# Comparing minibinder variants against a Bacillales ASCH domain-containing protein

The target is an ASCH domain-containing protein from Bacillales.

Target sequence: MSVNKIEEYWHMYARENELNISVPDAWVFGDGSKEMRDELRGLVVKGTQTGTYVAYCVYGLEGEEIQKFGQYDIVLAGDNTRLAIIKYTEIDFLKMNEVTSDFSRSEGTGDLSYDYWYSERFEFSTWELSPYRLTFAPDLLLIYQTFRVMDVYRDRV

Starting binder, the first template: MTEEEFQQRLVAAIREINAKLAATSDGERIRRLKQARKQAINLRRMPGLPDESQLRIFAIANELIA

Predicted complex (target, then binder):
């Protein structure tokens, strides 16, 4: 049911942007609330890149392929409805203990302090590793996935 | 169910999907298993108690694994 609408969304976007790329993978992310959609639209207007960290070992355990520079993904709301299109702009590999205060500031989390950034990453990584019975270590290899929000779906009548 | 229990069930599903992917060469089966895996991975990345929509998505993925 939603597969046809996902393909339709991509084809409209691809045509408007003169892209000759097959339909990307679609992932469920977010609640699809008005607040979330407004935030994503703000990112589109500003052209702001954003990113997230994931543990490299978890990708291997799950069999997931690492995203590539220039790859598109389609983001779905939790009800499988079309939410957004993103494009990966940078994929970096770095160890937890190799991150500098300047880099943590560029990520823009919390009060921008290195200690706050480290605390947030420790908590998230501990949570991410726990289902696999793995524990956090300071040399944990991370994937930093930078992307831009390229479009937010609008209900068009 | 608890967040930990749901996470463990998602991990188990991902492991089973990967085992079945290694054992199949049928293109349609591969496509369906890969879609189920992507959904399970995405659900695993969501902290908190699962809502009704998340549980429905997981039930569909489990049917594809069988």
């Amino acid at each position: 049911m939603s597969v046809n609408k996902i393909e339709e969304y991509w084809h409209m976007y691809a045509r408007e942007n003169e892209l000759n790329i097959s339909v990307p993978d679609a992932w469920v992310f977010g609640d699809g609330s008005k607040e979330m959609r407004d935030e994503l639209r703000g990112l589109v207007v500003k052209g702001t890149q954003t990113g997230t960290y994931v543990a490299y070992c978890v990708y291997g355990l799950e069999g997931e392929e690492i995203q590539k520079f220039g790859q598109y993904d389609i983001v779905l709301a939790g009800d499988n409805t079309r939410l957004a299109i993103i494009k990966y702009t940078e994929i970096d590999f770095l160890k937890m203990n190799e991150v500098t205060s300047d880099f943590s500031r560029s990520e823009g989390t919390g009060d921008l302090s290195y200690d706050y950034w480290y605390s947030e990453r420790f908590e998230f990584s501990t949570w991410e590793l726990s289902p696999y019975r793995l524990t956090f270590a300071p040399d944990l290899l991370l994937i930093y996935q930078t992307f831009r929000v390229m479009d937010v779906y609008r209900d068009r009548v | 169910m608890t967040e930990e229990e749901f996470q463990q069930r998602l991990v188990a599903a991902i492991r089973e999907i990967n085992a079945k992917l290694a054992a199949t060469s049928d293109g349609e089966r591969i496509r369906r298993l890969k879609q189920a895996r992507k959904q399970a991975i995405n659900l695993r990345r969501m902290p908190g108690l699962p809502d009704e929509s998340q549980l429905r998505i997981f039930a569909i993925a489990n049917e594809l694994i069988a």

Every structure and every effect on binding described here is computed, not measured.

## R45K

Binder R45, on helix 2, forms a salt bridge with target E64. What happens with lysine instead?

Predicted affinity is about the same, so the template stays. K45 keeps the bridge, suggesting that either positive side chain serves here.

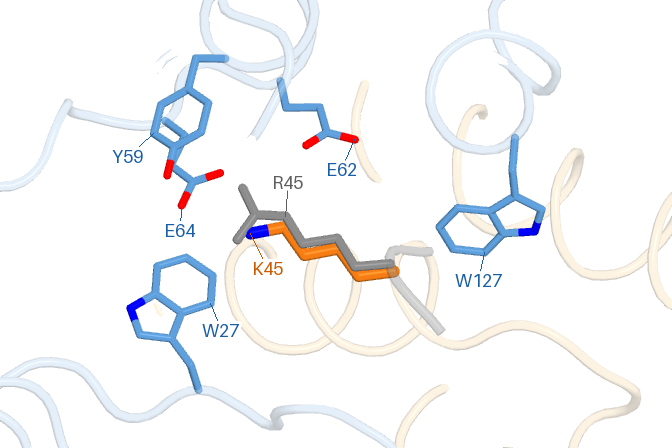
R45K, with the old side chain in gray, the new one in orange, and target residues including E62 and E64 in blue. Here and below, any dashes link polar atoms that lie close in one sampled model; the text goes by what most predictions agree on, which may be fewer bonds.

## I41M/R44M

On binder helix 2, I41 rests against target W27, E62 and E64, while R44 contacts target Y132 and pairs with target E62. How do methionines fare at both positions?

The variant is predicted to bind more weakly and is set aside. It cannot be placed reliably on the target. Losing the charge pair is a plausible cause, though either edit could contribute.

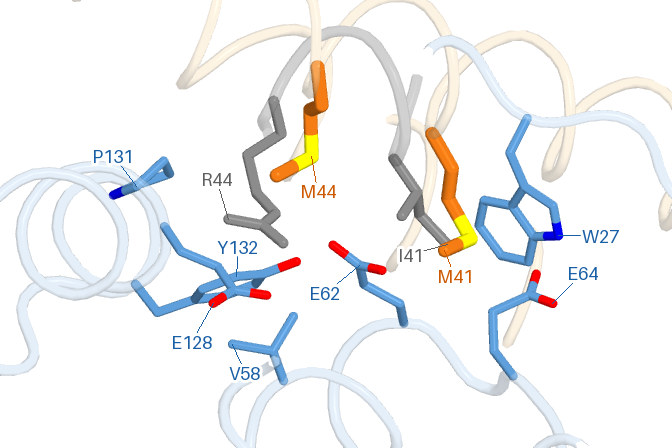
I41M/R44M near target W27, E62, E64 and Y132.

## Q35I/R44E

Binder Q35, also on helix 2, grazes target A26, and R44 bridges to target E62. What follows from isoleucine at 35 and a reversed charge at 44?

The pair is expected to reduce affinity and is dropped. No dependable binding geometry emerges. Glutamate would probably repel target E62, but the share of Q35I is unknown.

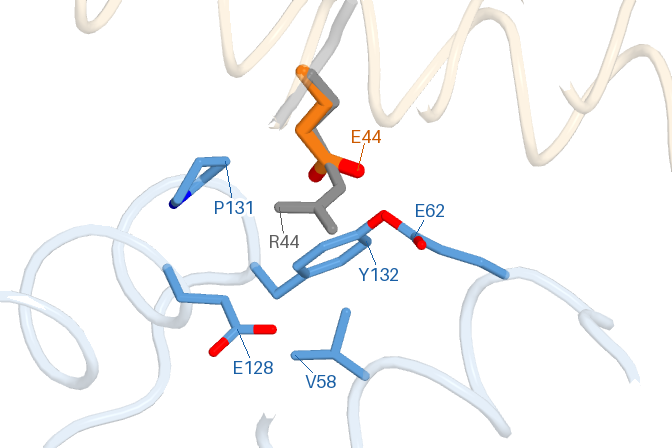
R44E laid onto the template's pose, near target E62, E128 and Y132.

## I57V

Binder I57, on helix 3, brushes target V28 and G78. Does removing a methyl group matter?

The prediction is essentially unchanged, and isoleucine stays. V57 has no lasting target contact, so the original light touch probably contributes little.

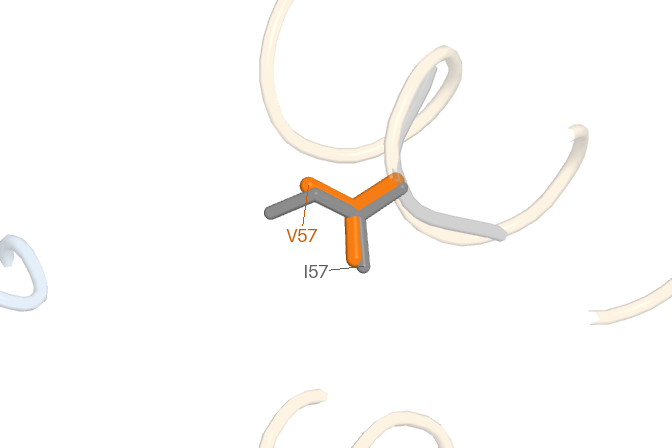
I57V, with the old binder laid onto the new pose and no target residue close enough to draw.

## Q8N/R37F

Binder Q8 on helix 1 and R37 on helix 2 hydrogen-bond to the target backbone at P131 and G63, respectively. What do a shorter amide and an aromatic ring do?

This variant comes out behind in the prediction and is not kept. Its placement is uncertain. Asparagine may fall short of its partner, and phenylalanine's ring cannot replace arginine's hydrogen bond; either might explain the loss.

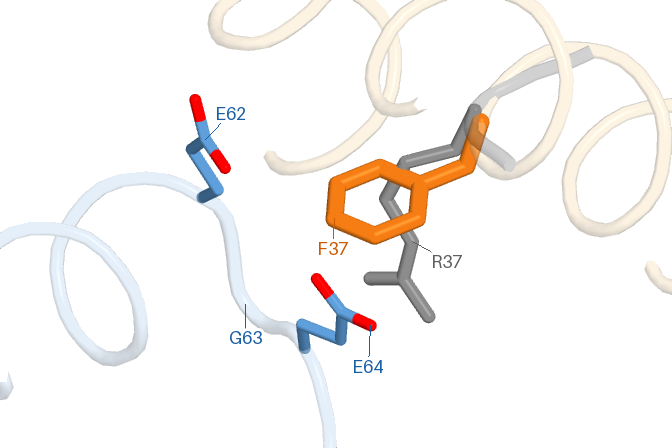
R37F laid onto the template's pose, beside target E62, G63 and E64.

## A13L/I57M

Binder A13, on helix 1, has no regular target partner, and I57 only skims target V28 and G78. What comes of leucine and methionine here?

The variant is predicted to bind more tightly and becomes the template. M57 lies against target N80, while L13 still has no stable target contact. Methionine's reach may help, or leucine may steady the binder itself; the effects are not separated.

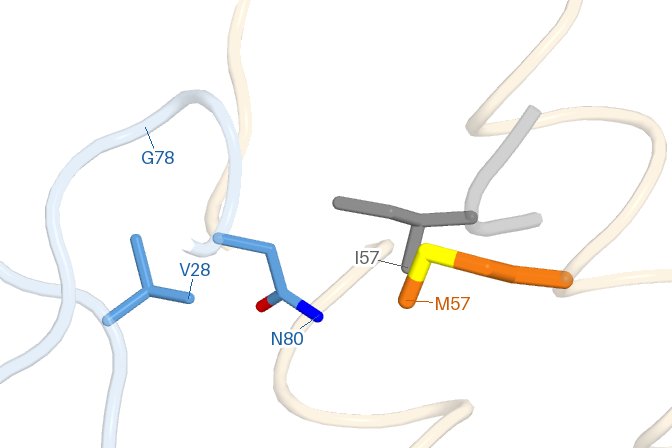
I57M beside target V28, G78 and N80.

## R44N/M57T

Binder R44 meets target E62 and Y132, and M57 meets target N80. How do short polar replacements compare?

They are expected to reduce affinity sharply, and the template stands. No reliable pose is found. Asparagine lacks arginine's charge and length, which probably matters, although M57T may add to the loss.

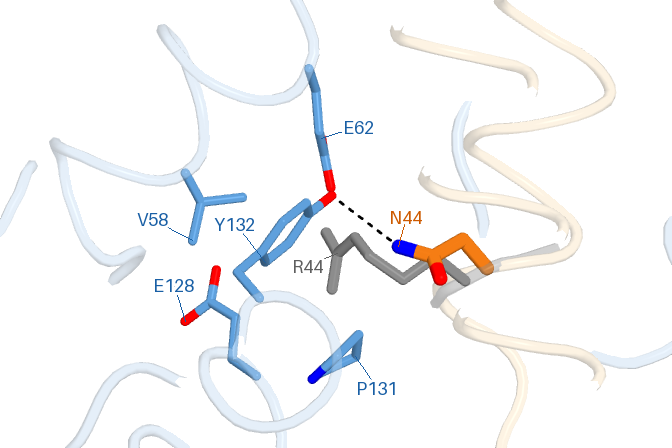
R44N near target E62, E128 and Y132.

## I41T/R44S

Binder I41 sits against target W27 and E62, and R44 against target E62 and Y132. What if both carry small hydroxyl side chains?

The variant falls far behind in the prediction and is discarded. Its position on the target is unresolved. Giving up nonpolar surface and a salt bridge together likely leaves helix 2 too little grip.

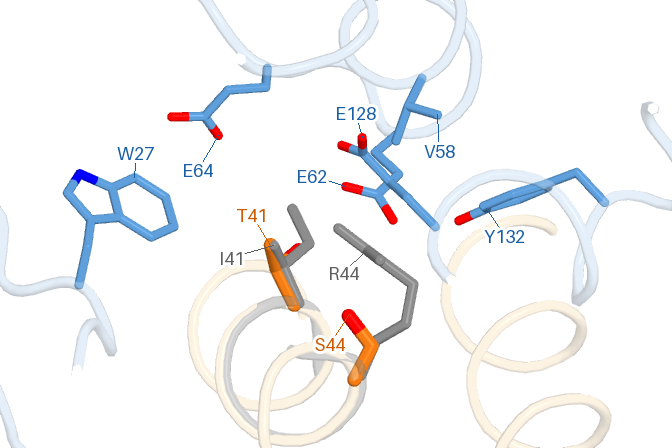
I41T/R44S laid onto the template's pose, near target W27, E62 and Y132.

## K38R/A66Q

Binder K38, on helix 2, pairs with target D25 and leans on target W27; the binder's terminal A66 has no regular partner. What do arginine and glutamine change?

Predicted binding stays level, so neither edit is kept. R38 still touches target W27 but bridges to target E64, and Q66 remains unengaged. Trading one acidic partner for another appears to be an even exchange.

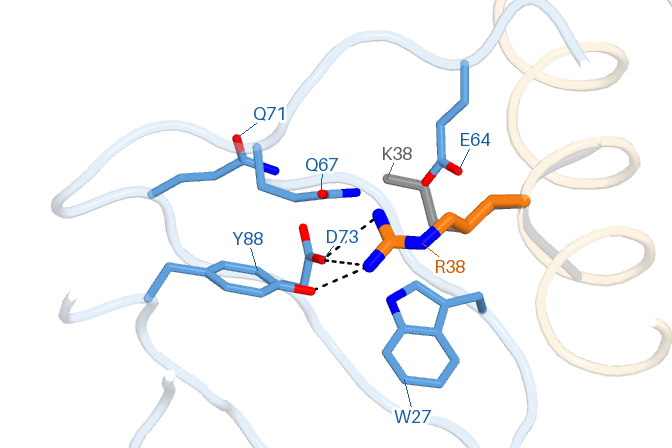
K38R near target W27 and E64, with the old binder laid onto the new pose.

## N42E/R44M

Binder N42, on helix 2, hydrogen-bonds to the target strand's backbone at A26 and V28 and contacts target W27. Binder R44 pairs with target E62. How do glutamate and methionine fare?

Much weaker binding is predicted, and the template is retained. The complex has no trustworthy arrangement. The likely costs are the hydrogen-bond donor at 42 and the positive charge at 44, in unknown proportions.

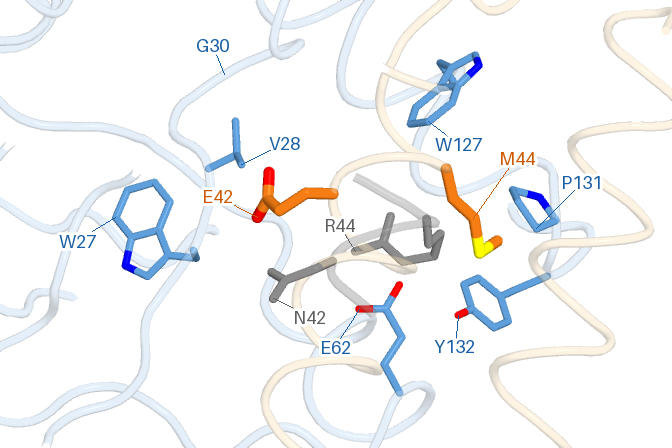
N42E/R44M near target W27, V28, E62 and Y132.

## M57I/I60N

On binder helix 3, M57 touches target N80, while I60 has no consistent partner. What happens when isoleucine returns to 57 and position 60 turns polar?

The pair is expected to enhance affinity and is carried forward. The binder shifts: I57 settles against target V28 and F29, and N60 grazes target V28 and N80. Binder Q7 gains target W127, K38 bridges to target E64, and Q39 bonds to the target's V28 backbone, while helix 1 lets go of target P131. The benefit may come from this reseating, which cannot be assigned to either edit alone.

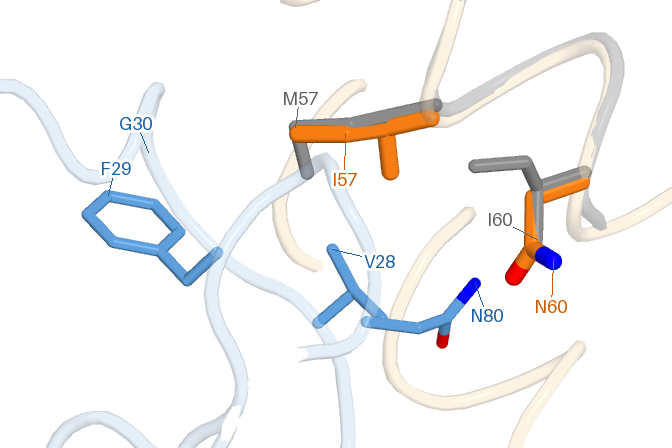
M57I/I60N near target V28, F29 and N80, with the old binder laid onto the new pose.

## E3P/I41V

Binder E3, early in helix 1, hydrogen-bonds to target W127, and I41 lies across target E62 and E64. What do proline and the smaller valine bring?

The variant is predicted to bind more weakly and is dropped. P3 loses its hold, and V41 reaches only target E62. The pose moves, regaining target P131 but breaking the contacts of binder I14 and N18 with target E62, and of binder Q7 with target W127. Either edit could drive this rearrangement.

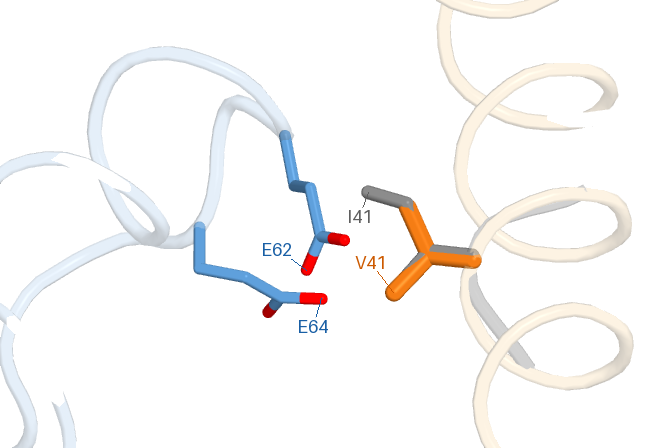
I41V beside target E62 and E64, with the old binder laid onto the new pose.

## E3L/S53L

Binder E3 bonds to target W127; S53, on helix 3, bonds to the target's G30 backbone and touches its D31. What if both become leucine?

Expected affinity hardly moves, and the template stays. Both hydrogen bonds go, though L53 still meets target D31. New contacts, including binder Q35 with target N80 and binder L43 with target D31, may offset these and other losses.

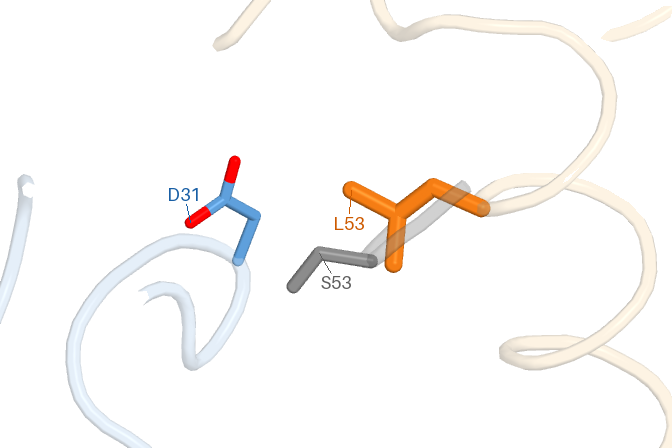
S53L beside target D31, with the old binder laid onto the new pose.

## Q39N

Binder Q39, on helix 2, contacts target W27 and V28 and hydrogen-bonds to the latter's backbone. What does shortening it by one carbon do?

The variant comes out ahead in the prediction and becomes the template. N39 keeps both the bond and the contact with target V28. A shorter amide may hold that bond with less flexibility to give up. The contacts alone do not explain the gain, since binder R44 loses some packing and S53 its backbone bond.

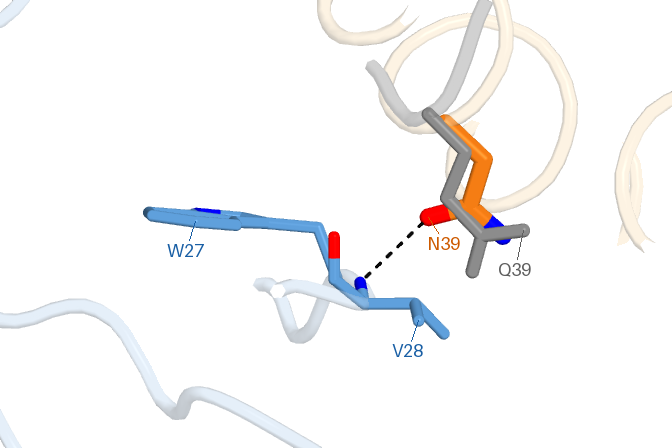
Q39N beside target W27 and V28.

## N62Q

Binder N62, on helix 3, makes no sustained target contact. Does a longer amide matter?

Predicted affinity is much the same, and the edit is left out. Q62 finds no partner either, which probably explains the indifference.

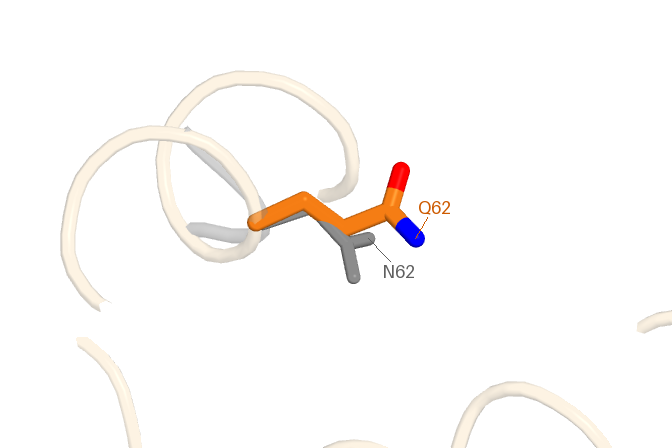
N62Q, with no target residue close enough to draw.

## E3F/N39D

Binder E3 bonds to target W127, and N39 to the target's V28 backbone. How do phenylalanine and aspartate compare?

The variant is predicted to bind far more weakly and is rejected. Neither new residue holds the target. The binder shifts, its K38 switching from target E64 to D25 and its Q7 leaving target W127. This pair alone cannot show which edit is responsible.

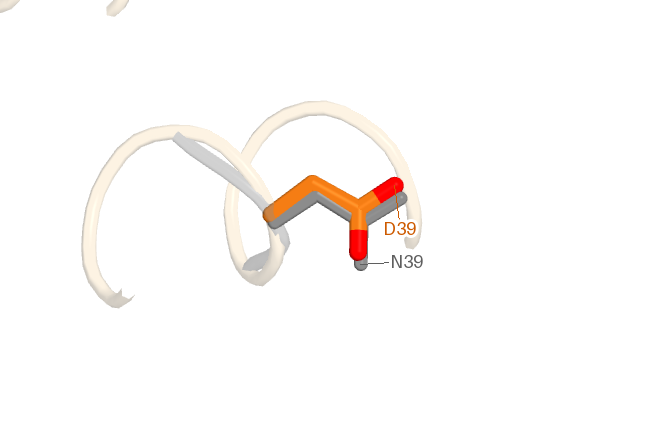
N39D, with the old binder laid onto the new pose and no target residue close enough to draw.

## N39D

Binder N39 lies against target V28 and bonds to its backbone. What does aspartate do when E3 is left alone?

This single edit is expected to reduce affinity greatly, so N39 stays. D39 disengages, the pose moves, and binder E3 and Q7 both lose target W127. Aspartate is close to asparagine in shape but is charged and lacks its hydrogen-bond donor, probably a poor match for this stretch of backbone. N39D could therefore account for the previous result without E3F.

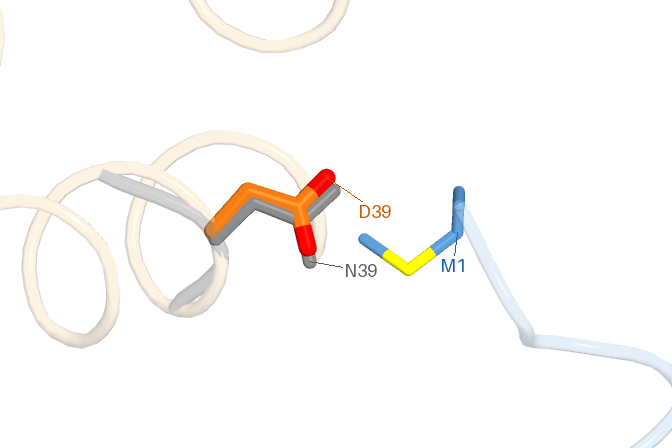
N39D with target M1, the old binder laid onto the new pose.

## E28L/R44E

Binder E28, on helix 2, just reaches target V3. Binder R44 now bridges to target E62 and bonds to the target's E128 backbone. What follows from leucine at 28 and glutamate at 44?

The prediction puts this variant far behind, and it is not kept. No convincing pose forms. An acid facing target E62 and E128 is the likelier cause, although E28L is not tested alone.

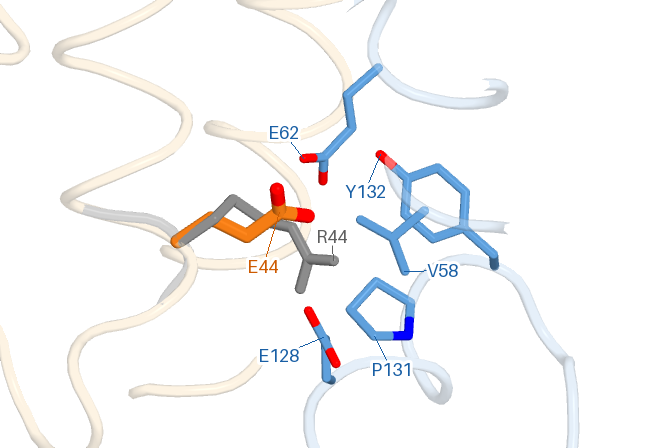
R44E laid onto the template's pose, near target E62, E128 and Y132.

## D51T

Binder D51, in the loop before helix 3, has no persistent target contact. What happens with neutral threonine?

The edit is expected to enhance affinity and is kept. T51 only brushes target D31, but binder L43 and M46 now rest against that aspartate, and binder N42 gains a bond to the target's V28 backbone. Removing a negative charge may ease repulsion and let the target loop sit closer.

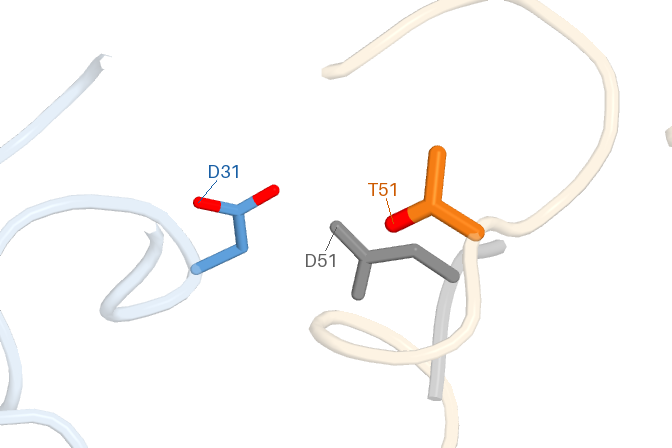
D51T beside target D31.

## The design with A13L/Q39N/D51T/I60N

This last template is the best design overall and is predicted to bind far more tightly than the start, with a confidently modelled interface. Position 57 is back to its original isoleucine.

Final binder: MTEEEFQQRLVALIREINAKLAATSDGERIRRLKQARKNAINLRRMPGLPTESQLRIFANANELIA

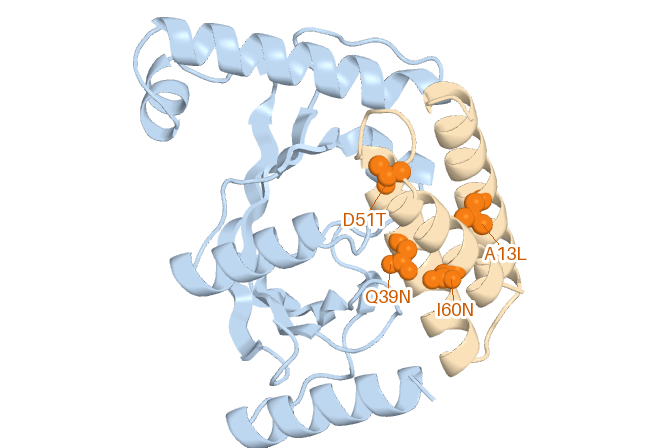
The whole final complex, with the target pale blue, the binder pale orange and the side chains that differ from the start as orange spheres.

## What this target wants from a binder

The predictions favor an interface centered on binder helix 2. Neutral amides at binder 39 and 42 bond to the target's V28 backbone. The evidence is cleanest at 39, where asparagine leads glutamine and aspartate trails far behind.

Facing target E62 and E64, the predictions favor positive side chains at binder 38, 44 and 45, with isoleucine at 41. Lysine and arginine appear interchangeable at 38 and 45. Every variant replacing R44 or I41 comes out behind, though always alongside another edit.

Around this center, binder helix 1 meets target W127 and Y132, binder R37 bonds to the target's G63 backbone, and the binder's nonpolar L43, M46 and I57 gather around target D31. Nearby, neutral threonine is favored over aspartate at binder 51. The edits tried at binder 62 and 66 make little difference. The predictions argue against acids at binder 39 and 51, and probably at 42 and 44, and against shortening the side chains at 41 and 44.